A phenylalanine on a helix near the N-terminus sits at the centre of this site, ringed by side chains of a 93-residue helical minibinder. The target is a TIGR00288 family NYN domain-containing protein. All structures and binding effects here are predictions, and experiments might show otherwise.

Target: MAVLDALKGAFAKKSERNIACFVDGPNIMRKELGIDLDKVKKKLMKYGRIKVAKVFLDQFASDKLIEAVANQGFEVVIVPSDVDVAMAVDATQFVFNDKIDVIAIVSRDSDFKPVLAKAKEYGKETIVAATEPDFSAALKNSADIVIDVRE

Starting binder: STPVMREDREIIALIREMLREYKADPDGFSRNVGSPAAALRLLQGYLPAKEAQRAAGDPNAIYTDEDFALIREMIDVLKIALARQRAAEAANN

Structure prediction before any mutation:
């Protein structure tokens, strides 16, 4: 682990830091939650530049949802099985990426706590973004920054 | 010198620079530093590892008592910056 590079990233001004953002589509992209991905991006941009932006969807996602996500500038990742596992594996790859300073998880689900813990271990800043209801307290307590995406 | 020694020299130089910036503008430093939480976690692990390295007589151990004092000062500064950033975030929520 290169302590110098991690320290440089941590000391860098917020506007110069690189964010990898991962969205748990089945959990957060629900009609009743009224989530606006452009608003999510704007809130994250306060903490750096978004270099990676991915939305994970299951195989039942409508063409309309897929198109809307892509039109908002997110990479769409369709997962035929457990979205949580696929997203956790993919996000963890960026924890080890020296060009990424911030790991942002957009989900209410505490299953992503291990990703945040690993990110902290590797000197990354951690953000969790979601909204009520069911925004896990355990997940919120695991992140450096908690964003409510409806406010 | 070894890669470890070169990295350690660069780390202490970076800390000196950050302390200079803090002393010139403490409020500005606290607002603008990217992640005091991440930096604090890194240094809180790094400091005792380097203290142990010197205590063991490791020939790569280059830090003086003055260097360790700078690292401790940076840790104190980061605690202040973290508290201020958390307070600002609470006010925005």
């Amino acid at each position: 682990m290169a302590v110098l590079d991690a320290l440089k990233g941590a000391f860098a001004k917020k506007s110069e830091r690189n964010i990898a953002c991962f969205v748990d589509g089945p959990n957060i992209m629900r009609k009743e939650l009224g989530i606006d991905l452009d608003k999510v991006k704007k809130k994250l941009m306060k903490y750096g530049r978004i270099k990676v932006a991915k939305v994970f969807l299951d195989q039942f996602a409508s063409d309309k949802l897929i198109e809307a996500v892509a039109n908002q500038g997110f990479e769409v990742v369709i997962v035929p099985s457990d979205v949580d596992v696929a997203m956790a594996v993919d996000a963890t790859q960026f924890v080890f990426n020296d060009k990424i300073d911030v790991i942002a998880i957009v989900s209410r689900d505490s299953d992503f706590k291990p990703v945040l813990a690993k990110a902290k271990e590797y000197g990354k800043e951690t953000i969790v973004a979601a909204t009520e209801p069911d925004f896990s307290a355990a997940l919120k307590n695991s992140a450096d920054i908690v964003i409510d995406v409806r406010e | 010198s070894t890669p470890v020694m070169r990295e350690d020299r660069e780390i202490i130089a970076l800390i000196r620079e950050m302390l200079r910036e803090y002393k010139a503008d403490p409020d500005g430093f606290s607002r603008n530093v990217g992640s005091p939480a991440a930096a604090l976690r890194l240094l809180q692990g790094y400091l005792p590892a380097k203290e142990a390295q010197r205590a063991a007589g490791d020939p790569n151990a280059i830090y003086t008592d003055e260097d360790f004092a700078l690292i401790r000062e940076m840790i104190d500064v980061l605690k202040i910056a973290l508290a201020r950033q958390r307070a600002a975030e609470a006010a925005n929520n």

Target residues, such as that phenylalanine, target F11, are always labelled as the target's; all others belong to the binder. Each mutant is built on the running best, initially the starting design.

L43M changes a helix 3 leucine that rests against target L7. The predicted interaction with the target is essentially unaffected. Methionine keeps the same contact, suggesting that either hydrophobic chain can serve here. L43 stays.

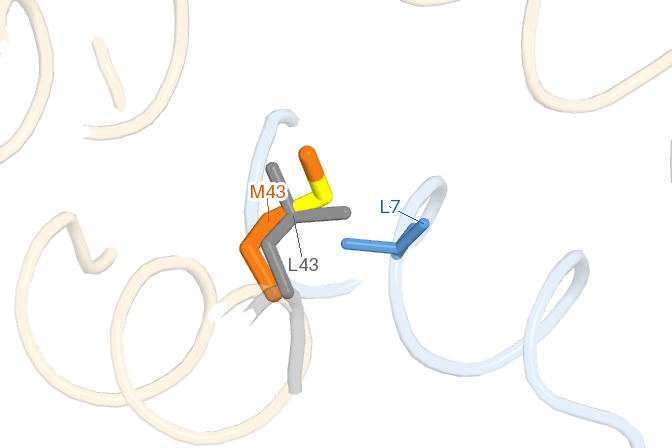
L43M beside target L7, with the old side chain in gray, the new one in orange and target residues in blue. Each close-up shows one of several predicted models, with close polar atoms joined by dashes; the text follows the consensus of the predictions, so the two can differ.

A39L enlarges a helix 3 alanine that lies against target F11. Its computed effect on binding is a probable large impairment. The mutant cannot be placed reliably on the target, so there are no new contacts to read. The likely reason is that only a small side chain leaves room for the phenyl ring.

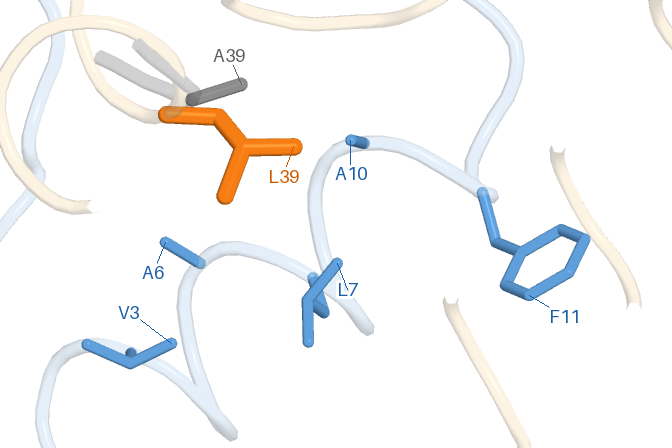
A39L with target V3, A6, L7, A10 and F11.

E7F/A39W puts aromatics at that same alanine and at E7 in helix 1, which touches target L4 and hydrogen-bonds to its backbone. This variant is predicted to bind the target far worse. Again no dependable bound structure emerges. Crowding at position 39 would fit the leucine result, though E7F may contribute.

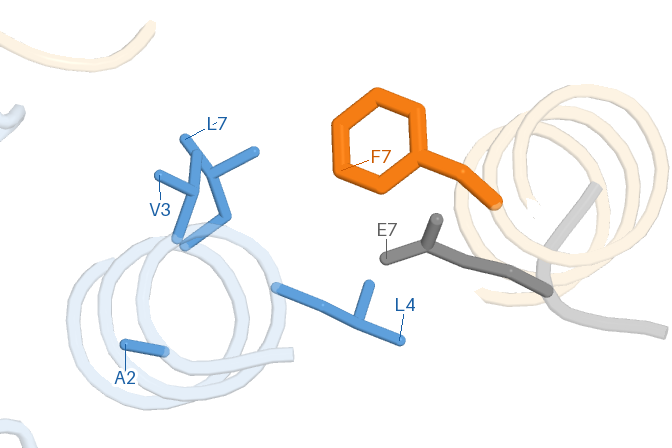
E7F with target A2, V3, L4 and L7.

A38T alters a helix 3 alanine that only grazes target A10, G123, K124 and E125. Once it is made, the binder is expected to grip more loosely than the running best does. Threonine settles against target A10 and G123, so closer contact alone is not enough. Its hydroxyl may be partly buried without a hydrogen-bond partner.

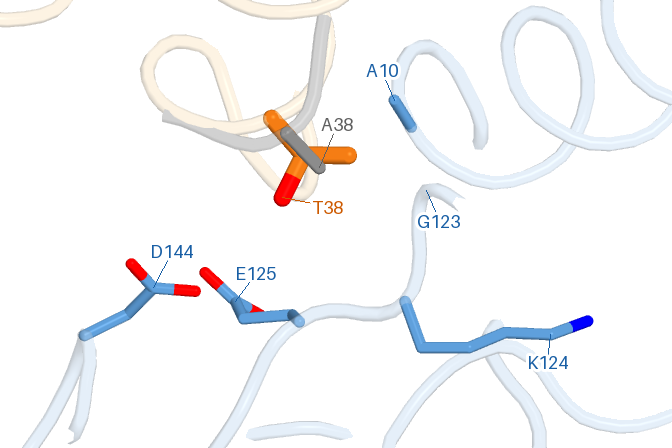
A38T with target A10, G123, K124, E125 and D144.

L14F/S30V/A38R changes A38 again, along with L14 in helix 1, which lies across target L7, K8 and F11, and S30 in helix 2, which has no lasting target contact. Modelled binding deteriorates. F14 adds target L4, while V30 stays out of the interface. R38 spreads over the patch that alanine grazed and forms a salt bridge with target D101, but also approaches the positive target R17. Repulsion there or bulk at position 14 could outweigh the added contacts.

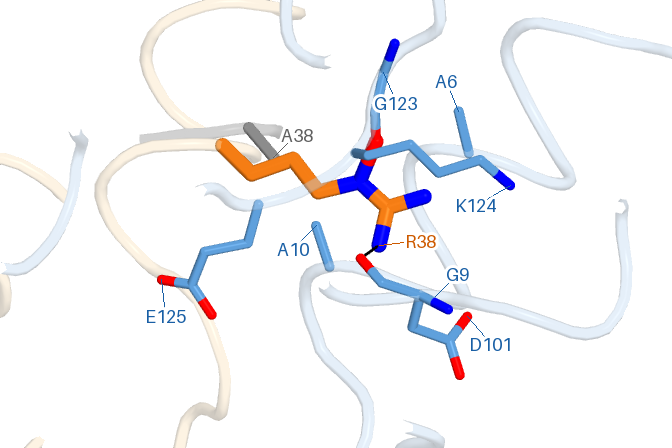
A38R with target A6, G9, A10, D101, G123, K124 and E125.

V4E places a charge early in helix 1, where valine makes no consistent contact with the target. The computed interaction is about the same. Glutamate makes no such contact either, which probably explains the indifference. The starting design remains the running best.

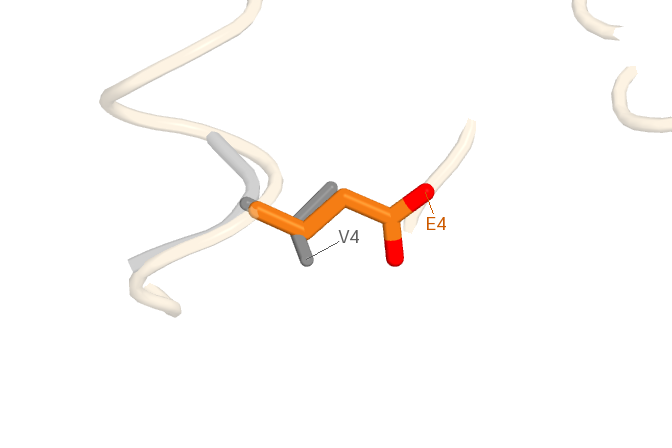
V4E, with no target residue near enough to draw.

L14I/M18L/G34W changes two helix 1 residues that touch target F11, plus a loop glycine whose backbone hydrogen-bonds to that of target A12. The prediction is a probable severe impairment. No trustworthy arrangement of the complex is found. Tryptophan may distort a loop that relies on glycine's flexibility, but the helix 1 mutations could also be responsible.

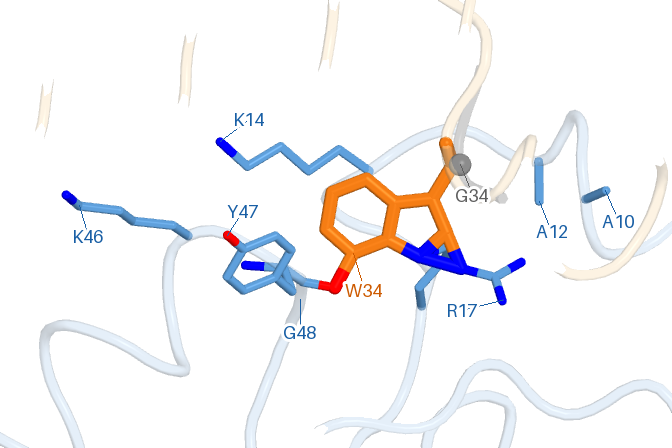
G34W with target A10, A12, K14, R17, K46, Y47 and G48.

N32K/A38V/Q85H changes three residues on the fringe of the interface: N32 in helix 2 brushes target A12, K13 and K14, A38 skims the patch around target G123, and Q85 in helix 4 just reaches target K14. The variant is predicted to bind better. V38 now sits against target A10, G123 and E125, while K32 and H85 remain marginal. Elsewhere F29 gains contact with target F11, L78 loses it, and L42 leaves target G123. Valine offers threonine's shape without the hydroxyl, a plausible advantage, although its share cannot be isolated. This mutant becomes the running best.

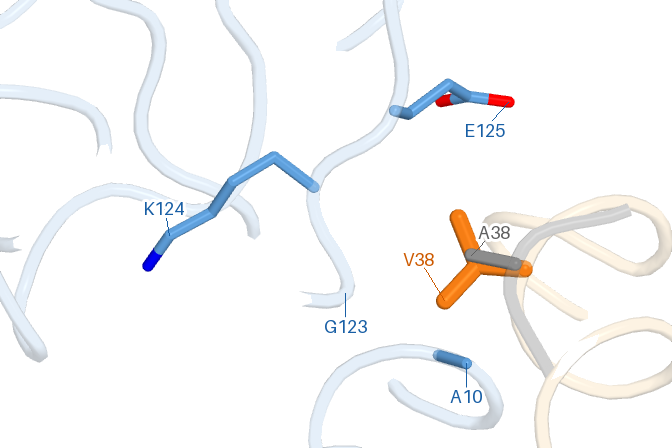
A38V with target A10, G123, K124 and E125.

E7V/S35H replaces the glutamate on target L4 and a loop serine that hydrogen-bonds to target E125 and, backbone to backbone, to target A10. With both made, the binder is expected to grip about as tightly as the running best does. V7 hardly reaches target L4. H35 lies against target E125 and D144, with a backbone hydrogen bond to the former, and G34 loses its bond to target A12. New contacts from K32, V38 and R41 may offset the losses. Neither mutation is kept.

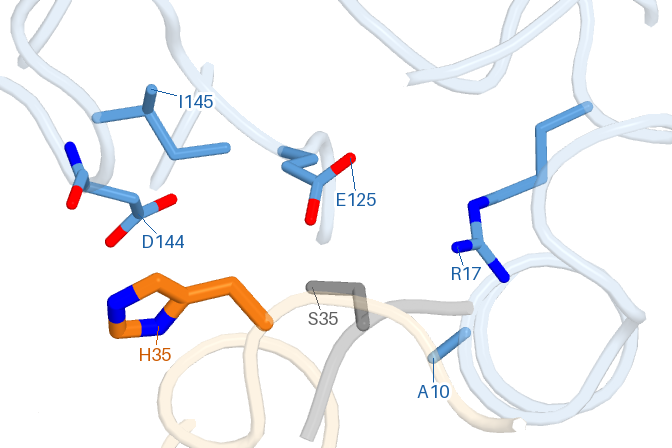
S35H with target A10, R17, E125, D144 and I145.

L14D/A39M alters the leucine spanning target L7, K8 and F11, and the alanine beside that same ring. Predicted binding deteriorates sharply, and the binder has no reliable position on the target. Aspartate would bring charge into a largely hydrophobic contact, and methionine again enlarges position 39. Either could be enough.

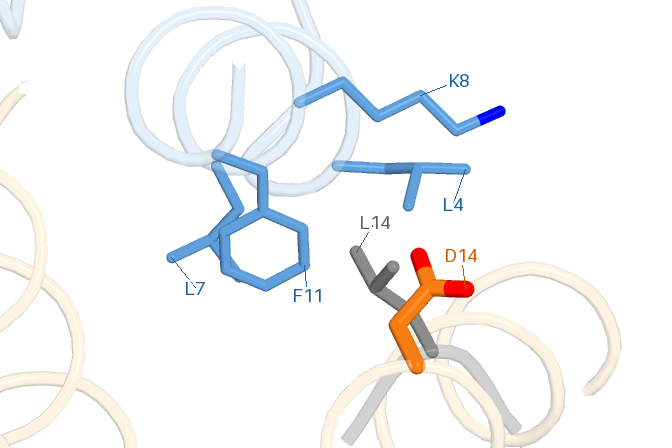
L14D with target L4, L7, K8 and F11.

V33I/G34Q changes the loop where valine touches target F11 and glycine pairs with the backbone of target A10 and A12. The modelled interaction suffers badly. Yet these contacts all persist, and others appear, including L78 against target F11, so the contacts do not explain the result. Backbone strain from replacing glycine is one possibility.

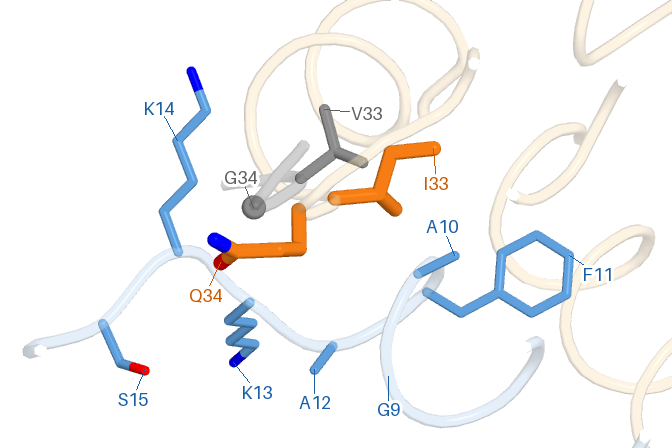
V33I/G34Q with target G9, A10, F11, A12, K13, K14 and S15.

L14F/V38E replaces the leucine on target L7, K8 and F11 and the valine on target A10, G123 and E125. The computed verdict is a probable large impairment. F14 keeps leucine's partners, but E38 retains only target A10 and sits near the negative target D144. R41 also loses its packing against target K120 and its hydrogen bond to the backbone of target K124. Charge repulsion is a reasonable suspect, though L14F is not cleared, since both mutants carrying it fare worse.

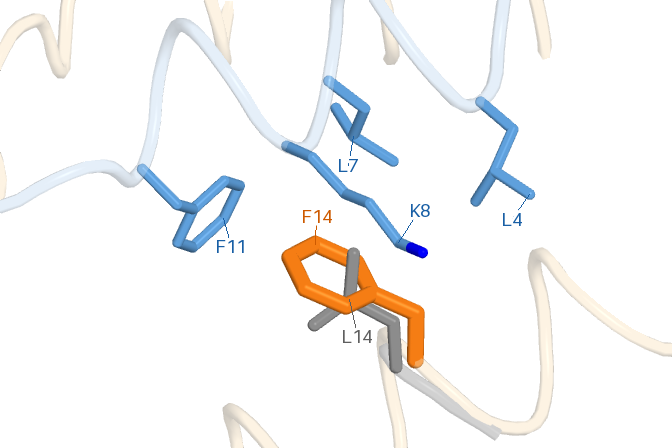
L14F with target L4, L7, K8 and F11.

F29W enlarges a helix 2 aromatic that touches target F11 in the running best. The variant is predicted to bind the target better. Tryptophan keeps that contact, and K32 gains a backbone hydrogen bond with target K14. The broader ring may cover the phenylalanine more fully and help seat the neighbouring backbone. F29W is carried forward.

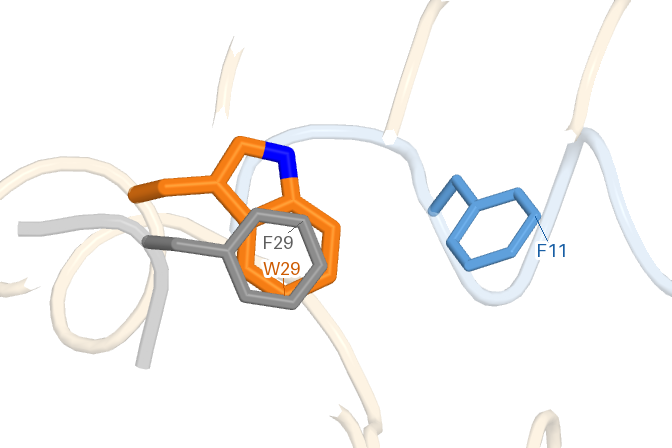
F29W with target F11.

L14I/M18L revisits the helix 1 pair, now with G34 intact. Both old residues touch target F11, and L14 also meets target L7 and K8. Once these are made, the binder is expected to grip far more loosely than the running best does. L18 still reaches target F11, but I14 keeps only target K8, and the bond between K32 and target K14 disappears. A new salt bridge from E10 to target K8 does not compensate. Isoleucine branches closer to the backbone and probably fills leucine's space poorly, though M18L may share the blame.

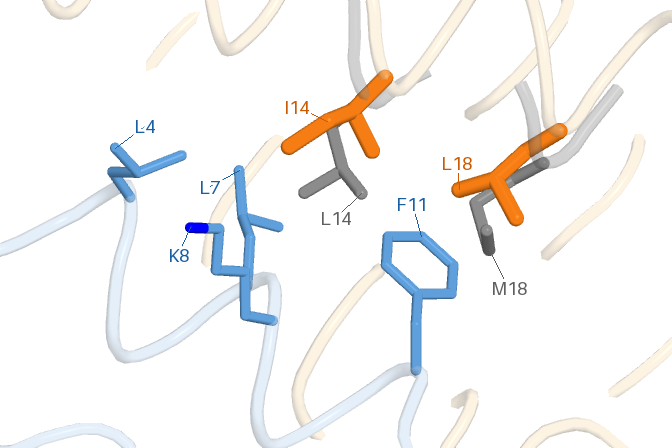
L14I/M18L with target L4, L7, K8 and F11.

E7I/M18N replaces the glutamate, which here hydrogen-bonds to the backbone of target V3 and L4, and the methionine against target F11. Predicted binding improves. I7 only skims target L4, N18 still touches target F11, and E10 again forms a salt bridge with target K8, this time with L14 in place. That bridge may help, but the contacts do not clearly explain the gain, and neither mutation is tested alone. Both are kept.

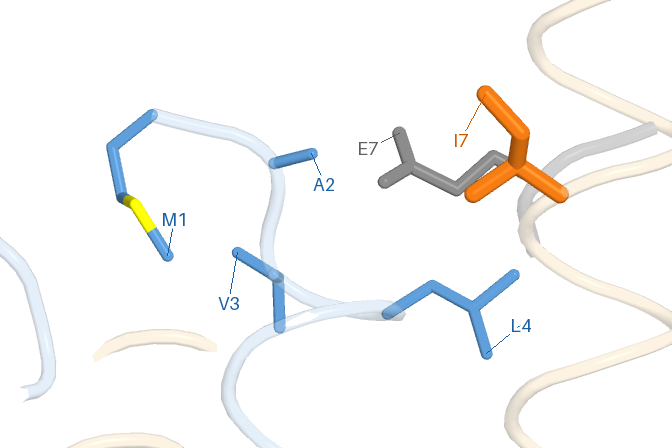
E7I with target M1, A2, V3 and L4.

The best design overall is E7I/M18N/F29W/N32K/A38V/Q85H. It has a confidently modelled interface and is predicted to bind far better than the start.

Final binder: STPVMRIDREIIALIRENLREYKADPDGWSRKVGSPAVALRLLQGYLPAKEAQRAAGDPNAIYTDEDFALIREMIDVLKIALARHRAAEAANN

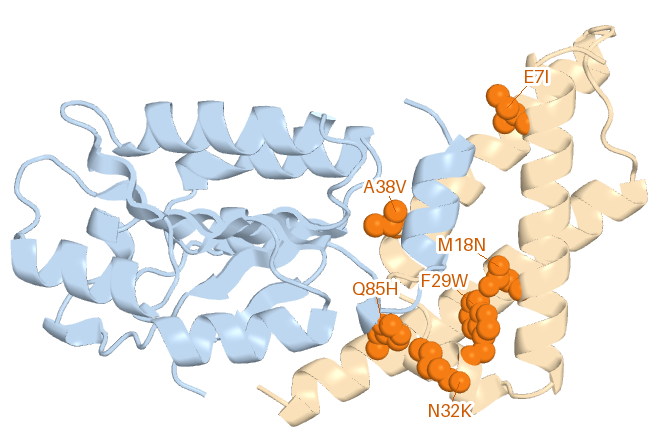
The final complex, with the target in pale blue, the binder in pale orange and side chains that differ from the start as orange spheres.

The predictions favor a close-fitting, mostly hydrophobic cradle for the target's N-terminal helix. L14, N18, W29, V33, A39 and M74 surround target F11, while I11, L42, L43 and Y46 cover target V3, L4, A6 and L7. The preferred side chains are leucine at 14, tryptophan at 29, a small alanine at 39 and, less certainly, valine at 38. Positions 4, 7 and 43 accept some change, and position 18 can take asparagine, at least alongside E7I.

Polar contacts frame this core: K32, G34 and S35 pair with the target backbone, and salt bridges join E10 to target K8 and R41 to target D144. The predictions argue against bulk at 39 and threonine at 38. On evidence from combined mutations only, they also discourage charge at 38 and replacing L14 or G34.